# Reshaping a minibinder against a SUI1 domain-containing protein

The surface in question is formed by two helices and their neighbouring loops on a SUI1 domain-containing protein from Chlamydiota. It mixes hydrophobic side chains with histidines, glutamates and exposed backbone, and a 67-residue minibinder covers it with its third and fourth helices.

Target: MPFTIEGQWVPSKPTSSKPSKGVKIRLVKRGKNILTAILNLNMPSNELIHLASHLKKKLGCGGAIKDADIEIQGDNVSKVRKILEEYGIKSS

Starting binder: MSQKEIVEKLSKRDFIIFAAREVLKNGGKEDVVHSKYFEAFMLFNKKYKKEYQETRKAVIKAAAELA

This is the structural model for those sequences.
Amino acid sequence: MPFTIEGQWVPSKPTSSKPSKGVKIRLVKRGKNILTAILNLNMPSNELIHLASHLKKKLGCGGAIKDADIEIQGDNVSKVRKILEEYGIKSS
Amino acid sequence: MSQKEIVEKLSKRDFIIFAAREVLKNGGKEDVVHSKYFEAFMLFNKKYKKEYQETRKAVIKAAAELA
Repeated sequence: MPFTIEGQWVPSKPTSSKPSKGVKIRLVKRGKNILTAILNLNMPSNELIHLASHLKKKLGCGGAIKDADIEIQGDNVSKVRKILEEYGIKSS
Repeated sequence: MSQKEIVEKLSKRDFIIFAAREVLKNGGKEDVVHSKYFEAFMLFNKKYKKEYQETRKAVIKAAAELA
């Protein structure tokens, strides 16, 4: 009975079949400033906020959320990649 | 109990059950629970070398089984 289902259960299969863009970490230059951009995270806003806050604390530098991406001050591509990988988020 | 302590003191299985019970307490809203315990999930994935979405799916499955 479709009417009796109040919420959506996650499908029993763990793997999505649709191809998706992987998480990408890119150096971005804005004027004199260099930023590390984290793209294609595919996270709800609340999770982006927590991840950005965690990264800023771990790296000791500023950062912000832009659209659905995270931008960290400085050239931190290698450090961000390592932190994300340790937390189960692979990137290129 | 802190999110670090939750991951340190609970077994892999007991962490998933803990998170699943939190999902049931929050009306089945896994995204609410995942955000609330985000640090715990990150530490769990680090400790057990789990992919971010894999853990999420395991919690949802466990919540459905407990319901």

Every structure here is predicted, and every statement about binding is inferred from those predictions, with nothing measured. Each candidate is made from the current lead and compared with it, beginning with the starting binder.

## S35D+K46Y+Y52L

In helix 3, the backbone of binder Ser35 hydrogen-bonds to target His50, and Lys46 forms a salt bridge with target Glu86. In helix 4, Tyr52 rests on target Met43 and Ile89 and hydrogen-bonds to Glu47 and Gly88. Is this candidate predicted to improve on the current lead?

No, it is a large step backward, with no reliable pose. Leucine lacks tyrosine's ring and hydroxyl, which may matter, but any of the substitutions could be responsible.

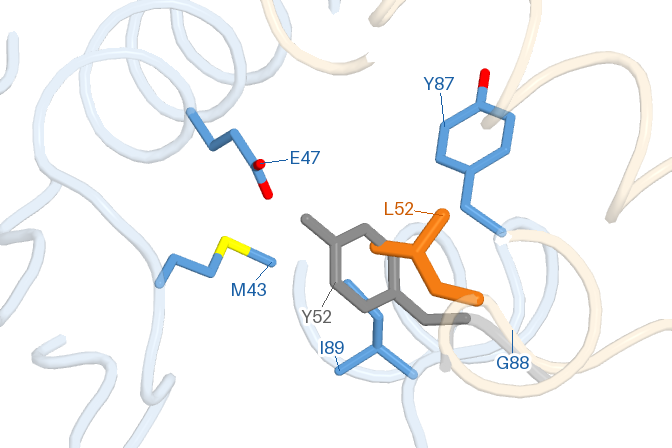
Y52L laid onto the earlier pose, with the old side chain gray, the new one orange and target residues, including Met43, Glu47 and Ile89, blue. Dashes in these pictures mark polar contacts in a single prediction; only those that persist from model to model count as bonds in the text.

## F38Y+K46H

Binder Phe38, in helix 3, lies against target Glu47, His50 and Leu51, while Lys46 meets target Glu86 and Tyr87. After these substitutions, is predicted binding tighter or weaker?

Much weaker, it seems, and the binder's placement is uncertain. A hydroxyl may be costly to bury at position 38, and histidine, usually neutral, is a poor salt-bridge partner.

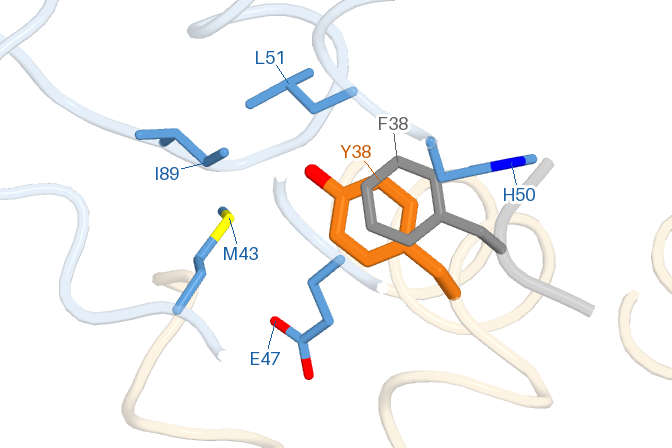
F38Y beside target Glu47, His50 and Leu51.

## S35N+F38R+I60V

Binder Ser35 and Phe38 both contact target His50; Ile60, in helix 4, has no steady partner. Is it correct to say that this candidate outperforms the current lead in the predictions?

No, it underperforms badly and has no dependable pose. Putting charged arginine in place of a packed hydrophobic ring is a plausible cause, though it is not tested alone.

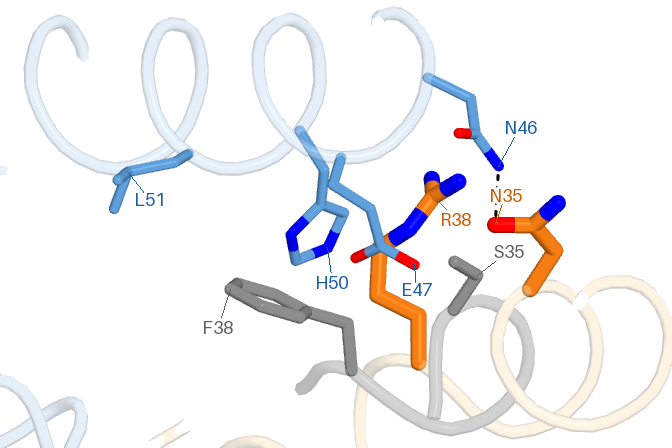
S35N+F38R near target Asn46, Glu47, His50 and Leu51.

## R21K

Binder Arg21 sits in helix 2 and makes no lasting contact with the target. Is R21K expected to raise or lower affinity?

Neither: predicted binding is about the same, and the current lead stays. Lysine also has no steady contact, so this looks like a charge-preserving swap outside the interface.

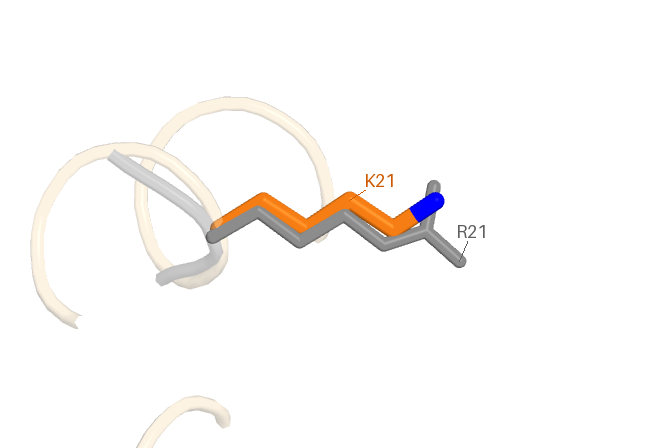
R21K, with no target residue close enough to draw.

## S35H+Q53P+R56E

Binder Ser35 bonds to target His50. In helix 4, Gln53 has no steady partner, and Arg56 forms a salt bridge with target Glu47. Do the predictions make this candidate an improvement?

No, it falls far behind and cannot be placed with confidence. Glutamate at 56 could repel target Glu47, and proline could disturb the helix.

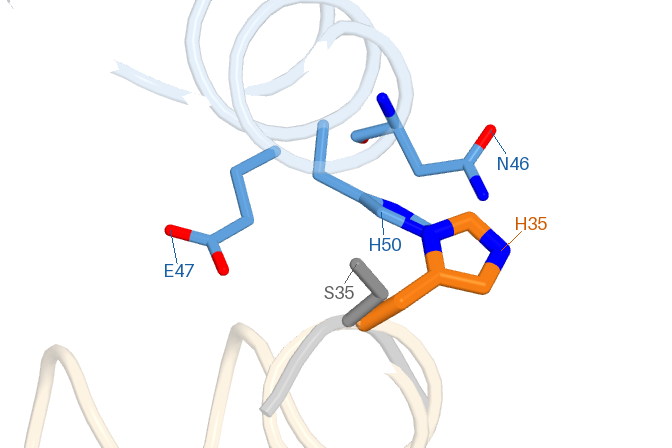
S35H laid onto the earlier pose, near target Asn46, Glu47 and His50.

## H34D+N45E+E51H

In helix 3, binder His34 leans on target Glu47, and Asn45 hydrogen-bonds to the backbone of target Tyr87. Binder Glu51, in a loop, grazes target Gly88. Does the modelled binder now hold on more or less tightly?

Far less tightly, it appears, with no clear pose. Aspartate would bring negative charge beside target Glu47, and glutamate cannot donate a hydrogen bond as asparagine can; either might contribute.

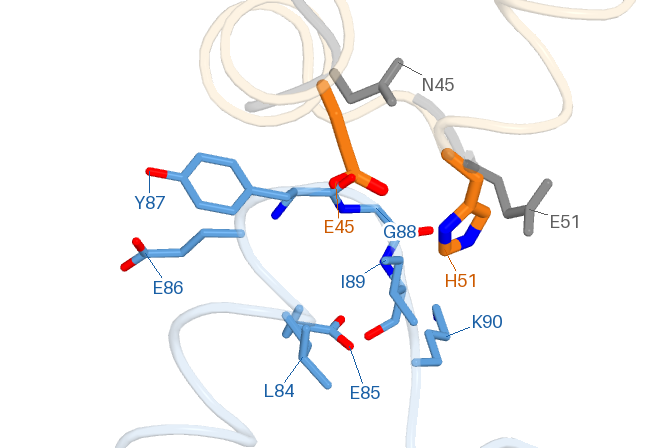
N45E+E51H laid onto the earlier pose, near target Glu86, Tyr87 and Gly88.

## M42V+K46M

Binder Met42, in helix 3, packs against target His54 and Tyr87, and Lys46 pairs with target Glu86. Is it fair to expect this candidate to outperform the current lead?

No, it is predicted to do far worse, and its pose is unresolved. Valine is shorter than methionine and less suited to a helix, while position 46 loses its charge, so packing and charge pairing may both suffer.

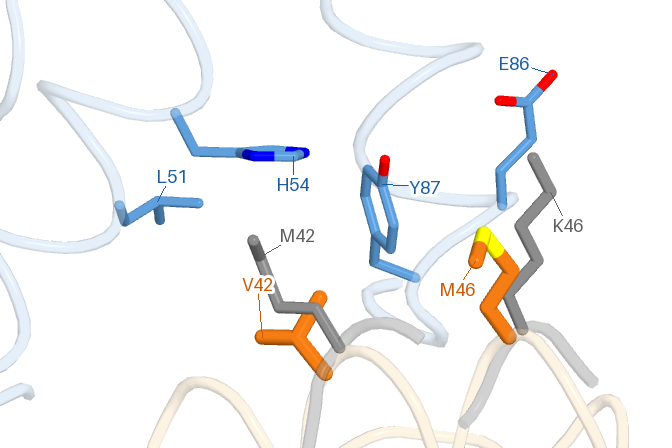
M42V+K46M beside target His54, Glu86 and Tyr87.

## Q53Y

Binder Gln53 follows Tyr52 in helix 4 but has no steady target contact of its own. Is Q53Y expected to enhance or reduce affinity?

It is expected to enhance it greatly, and this candidate becomes the current lead. Tyr53 packs against target Ser17, Lys18 and Pro19 and hydrogen-bonds to the backbone of Leu41. The pose shifts: binder Arg56 gains packing and a hydrogen bond with target Ser16, while Met42 leaves target His54. Tyrosine probably suits this spot because its ring gives the target loop a broad surface to rest on and its hydroxyl can reach the backbone.

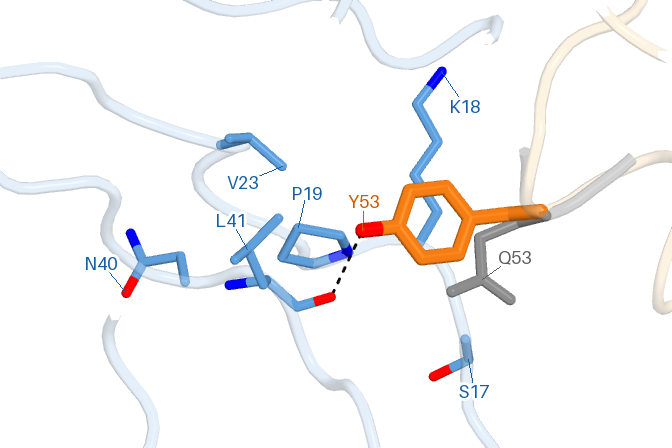
Q53Y near target Ser17, Lys18, Pro19 and Leu41, with the old binder laid onto the new pose.

## L43A+I60W

Binder Leu43, in helix 3, has no regular target contact, and Ile60 now brushes target Thr15. Is this pair predicted to be an improvement?

Yes, and both substitutions are carried forward. Trp60 lies along the target from Pro11 to Pro14 and hydrogen-bonds to the Pro11 backbone, while Ala43 stays out of contact. Binder Glu30 and Asp31 gain hydrogen bonds to target Thr15 and Asn46, respectively, although some contacts go, including the bond from binder Ser35 to target His50. Tryptophan's large ring is the likelier contributor, but the pair is never separated.

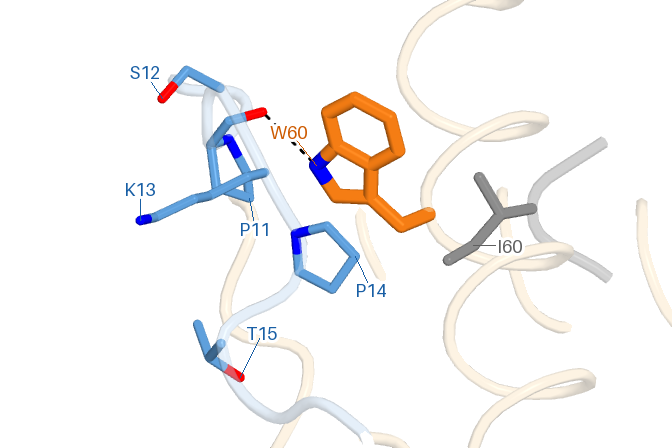
I60W alongside target Pro11, Ser12, Lys13 and Pro14.

## F38S

Binder Phe38 now nestles among target His50, Leu51, His54 and Tyr87. With serine there, is predicted binding stronger or weaker?

Much weaker. Ser38 only skims target Tyr87, and binder Asn45 loses its hydrogen bond to that residue's backbone. This single substitution shows that position 38 matters, probably because phenylalanine fills a space that a small polar side chain leaves empty.

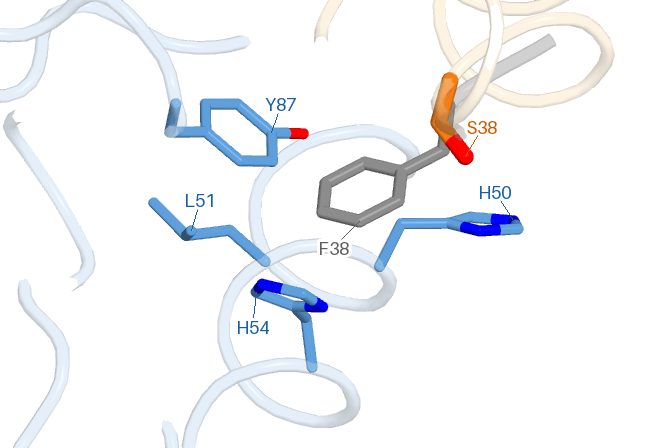
F38S among target His50, Leu51, His54 and Tyr87.

## G27M+G28V+K46Y

The binder's loop residues Gly27 and Gly28 lightly touch target Trp9, and Lys46 now only grazes target Glu86. Would it be accurate to say that this candidate beats the current lead?

No, its predicted binding is far worse. Met27 packs against target Trp9 and Pro11, and Tyr46 against target Glu86, but binder Asp31 loses its hold on target Asn46 and Glu47. The glycines may allow a turn that positions the start of helix 3.

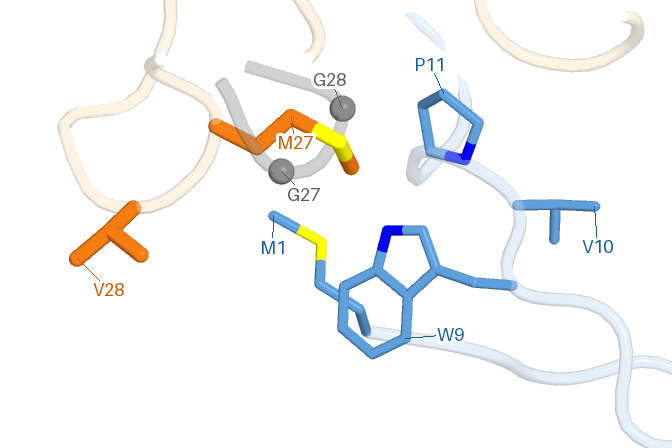
G27M+G28V near target Trp9, Val10 and Pro11.

## E30F+H34Q

Early in helix 3, binder Glu30 hydrogen-bonds to the backbone of target Thr15, and His34 rests on target Glu47. Should we expect affinity to rise or fall?

It is expected to fall sharply. Phe30 trades the hydrogen bond for packing against target Pro14, and Gln34 still meets target Glu47. Binder Asp31 loses its bond to target Asn46 and sits near the like charge of Glu47, which may account for some of the loss.

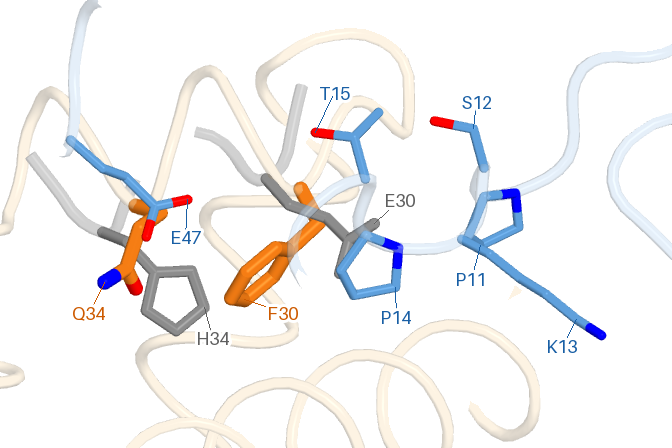
E30F+H34Q with target Pro14, Thr15 and Glu47.

## E30Q+K50E+A67S

Binder Glu30 bonds to target Thr15, loop residue Lys50 brushes target Gly88, and the terminal Ala67 sits against target Val10. Is this candidate predicted to improve on the current lead?

Yes, and it takes over with all three substitutions. The contacts do not explain why: Gln30 only grazes target Glu47, Glu50 still brushes target Gly88, Ser67 has no steady partner, and binder Trp60 loses its hydrogen bond to target Pro11.

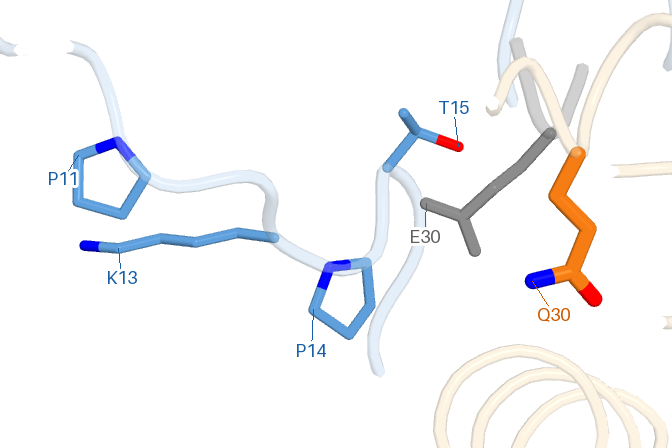
E30Q near target Lys13, Pro14 and Thr15.

## F38Y+M42E+Y53F

Binder Phe38 and Met42 both press on target His54 and Tyr87, while Tyr53 bonds to the backbone of target Leu41. Does the modelled binder grip more or less firmly after these substitutions?

Far less firmly, it seems, and no trustworthy pose emerges. The candidate adds polarity and charge to a hydrophobic patch and removes the hydroxyl at 53; each could hurt.

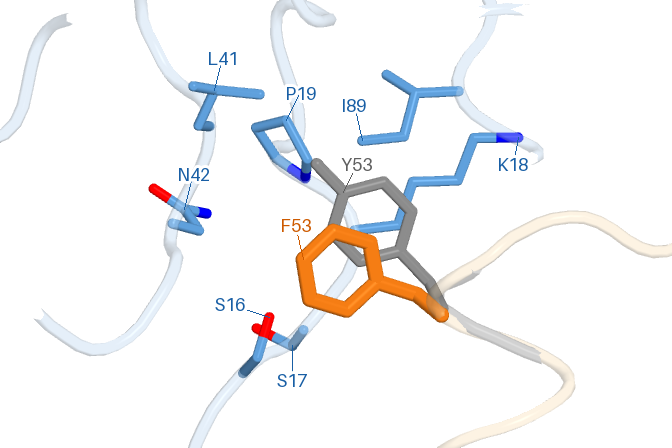
Y53F laid onto the earlier pose, near target Ser17, Lys18, Pro19 and Leu41.

## Y53F+W60K

Binder Tyr53 covers target Ser17 to Pro19 and bonds to Leu41, while Trp60 lies on target Lys13 and Pro14. Is it true that this candidate outperforms the current lead in predicted binding?

No, it underperforms by a wide margin. Phe53 packs against target Asn42 instead, Lys60 finds no steady partner, and binder Asp31 loses target Asn46 and Glu47. Giving up both aromatic contacts with the target loop is the likely cause, though their shares are unknown.

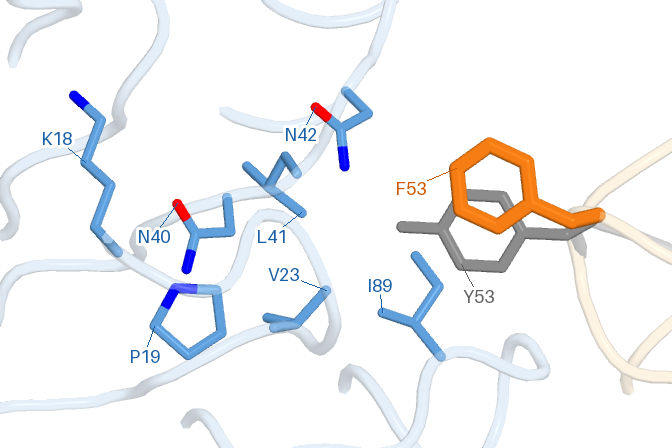
Y53F with target Lys18, Pro19, Leu41 and Asn42.

## E51D+Y53Q

Binder Glu51 now forms a salt bridge with target Lys18, which binder Tyr53 also packs against. Are these substitutions expected to strengthen or weaken binding?

They are expected to weaken it greatly. The pose shifts, leaving Asp51 just touching target Gly88 and Gln53 just touching target Asn42, and binder Arg56 comes away from target Ser16. Aspartate may be too short for the salt bridge, and a cost for undoing Q53Y would fit its earlier benefit.

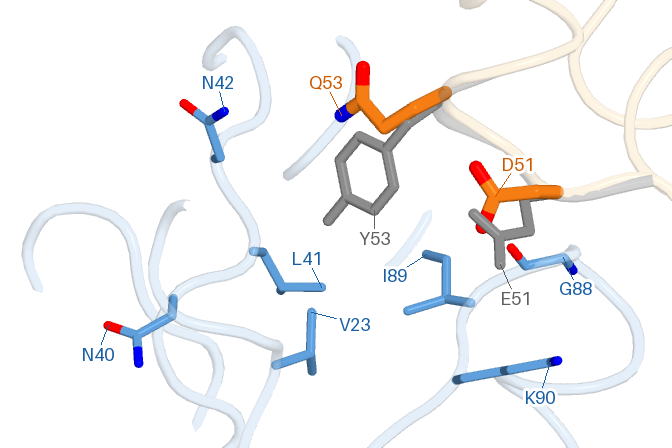
E51D+Y53Q near target Leu41, Asn42 and Gly88.

## F38Y+Y52F+R56N

Binder Phe38 sits against target His50, Leu51, His54 and Tyr87. Binder Tyr52 and Arg56 both engage target Glu47, by hydrogen bond and salt bridge respectively. Is this candidate a predicted improvement?

No, it is a large step backward, without a convincing pose. Phenylalanine lacks the hydroxyl and asparagine the charge that suit target Glu47, though F38Y may also contribute.

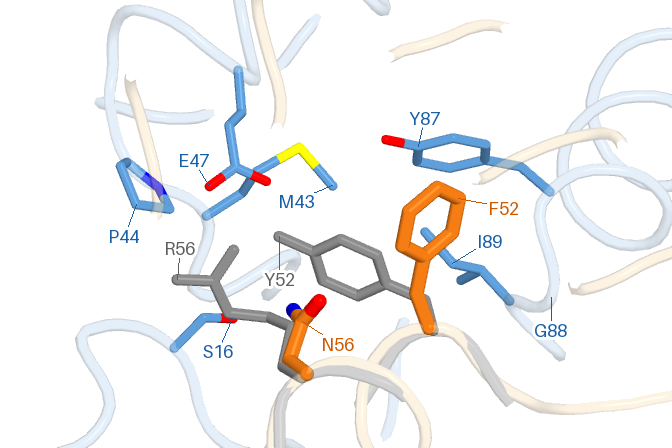
Y52F+R56N laid onto the earlier pose, near target Ser16, Met43 and Glu47.

## The resulting design: E30Q+L43A+K50E+Q53Y+I60W+A67S

The best design overall combines Q53Y, L43A+I60W and E30Q+K50E+A67S. It is predicted to bind far better than the starting binder, with a confidently modelled interface.

Final binder: MSQKEIVEKLSKRDFIIFAAREVLKNGGKQDVVHSKYFEAFMAFNKKYKEEYYETRKAVWKAAAELS

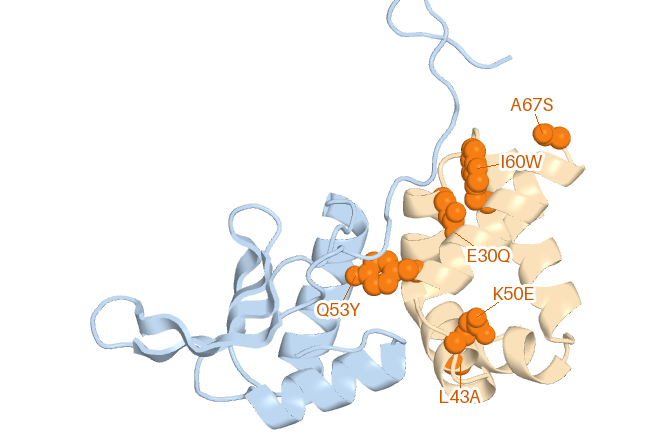
The final complex, with the target pale blue, the binder pale orange and side chains that differ from the start as orange spheres.

## What this target wants from a binder

On helix 3, the predictions favor hydrophobic side chains against target His50, Leu51, His54 and Tyr87. Binder Phe38 has the most direct support, with Met42 beside it. Polar residues flank them: Asp31 hydrogen-bonds to target Asn46, and Asn45 to the backbone of target Tyr87.

On helix 4, they favor a hydroxyl-bearing ring at 52 and a positive charge at 56 as partners for target Glu47. They also favor large aromatics along the target loop from Lys13 to Pro19: Tyr53, which brings a large predicted gain by itself, and probably Trp60.

The predictions argue against shrinking Phe38 to serine. With less certainty, because the substitutions come in groups, they also discourage polar or charged replacements at binder positions 38 and 42, new acidic residues facing target Glu47, bulky replacements for binder Gly27 and Gly28, and giving up Tyr53 or Trp60.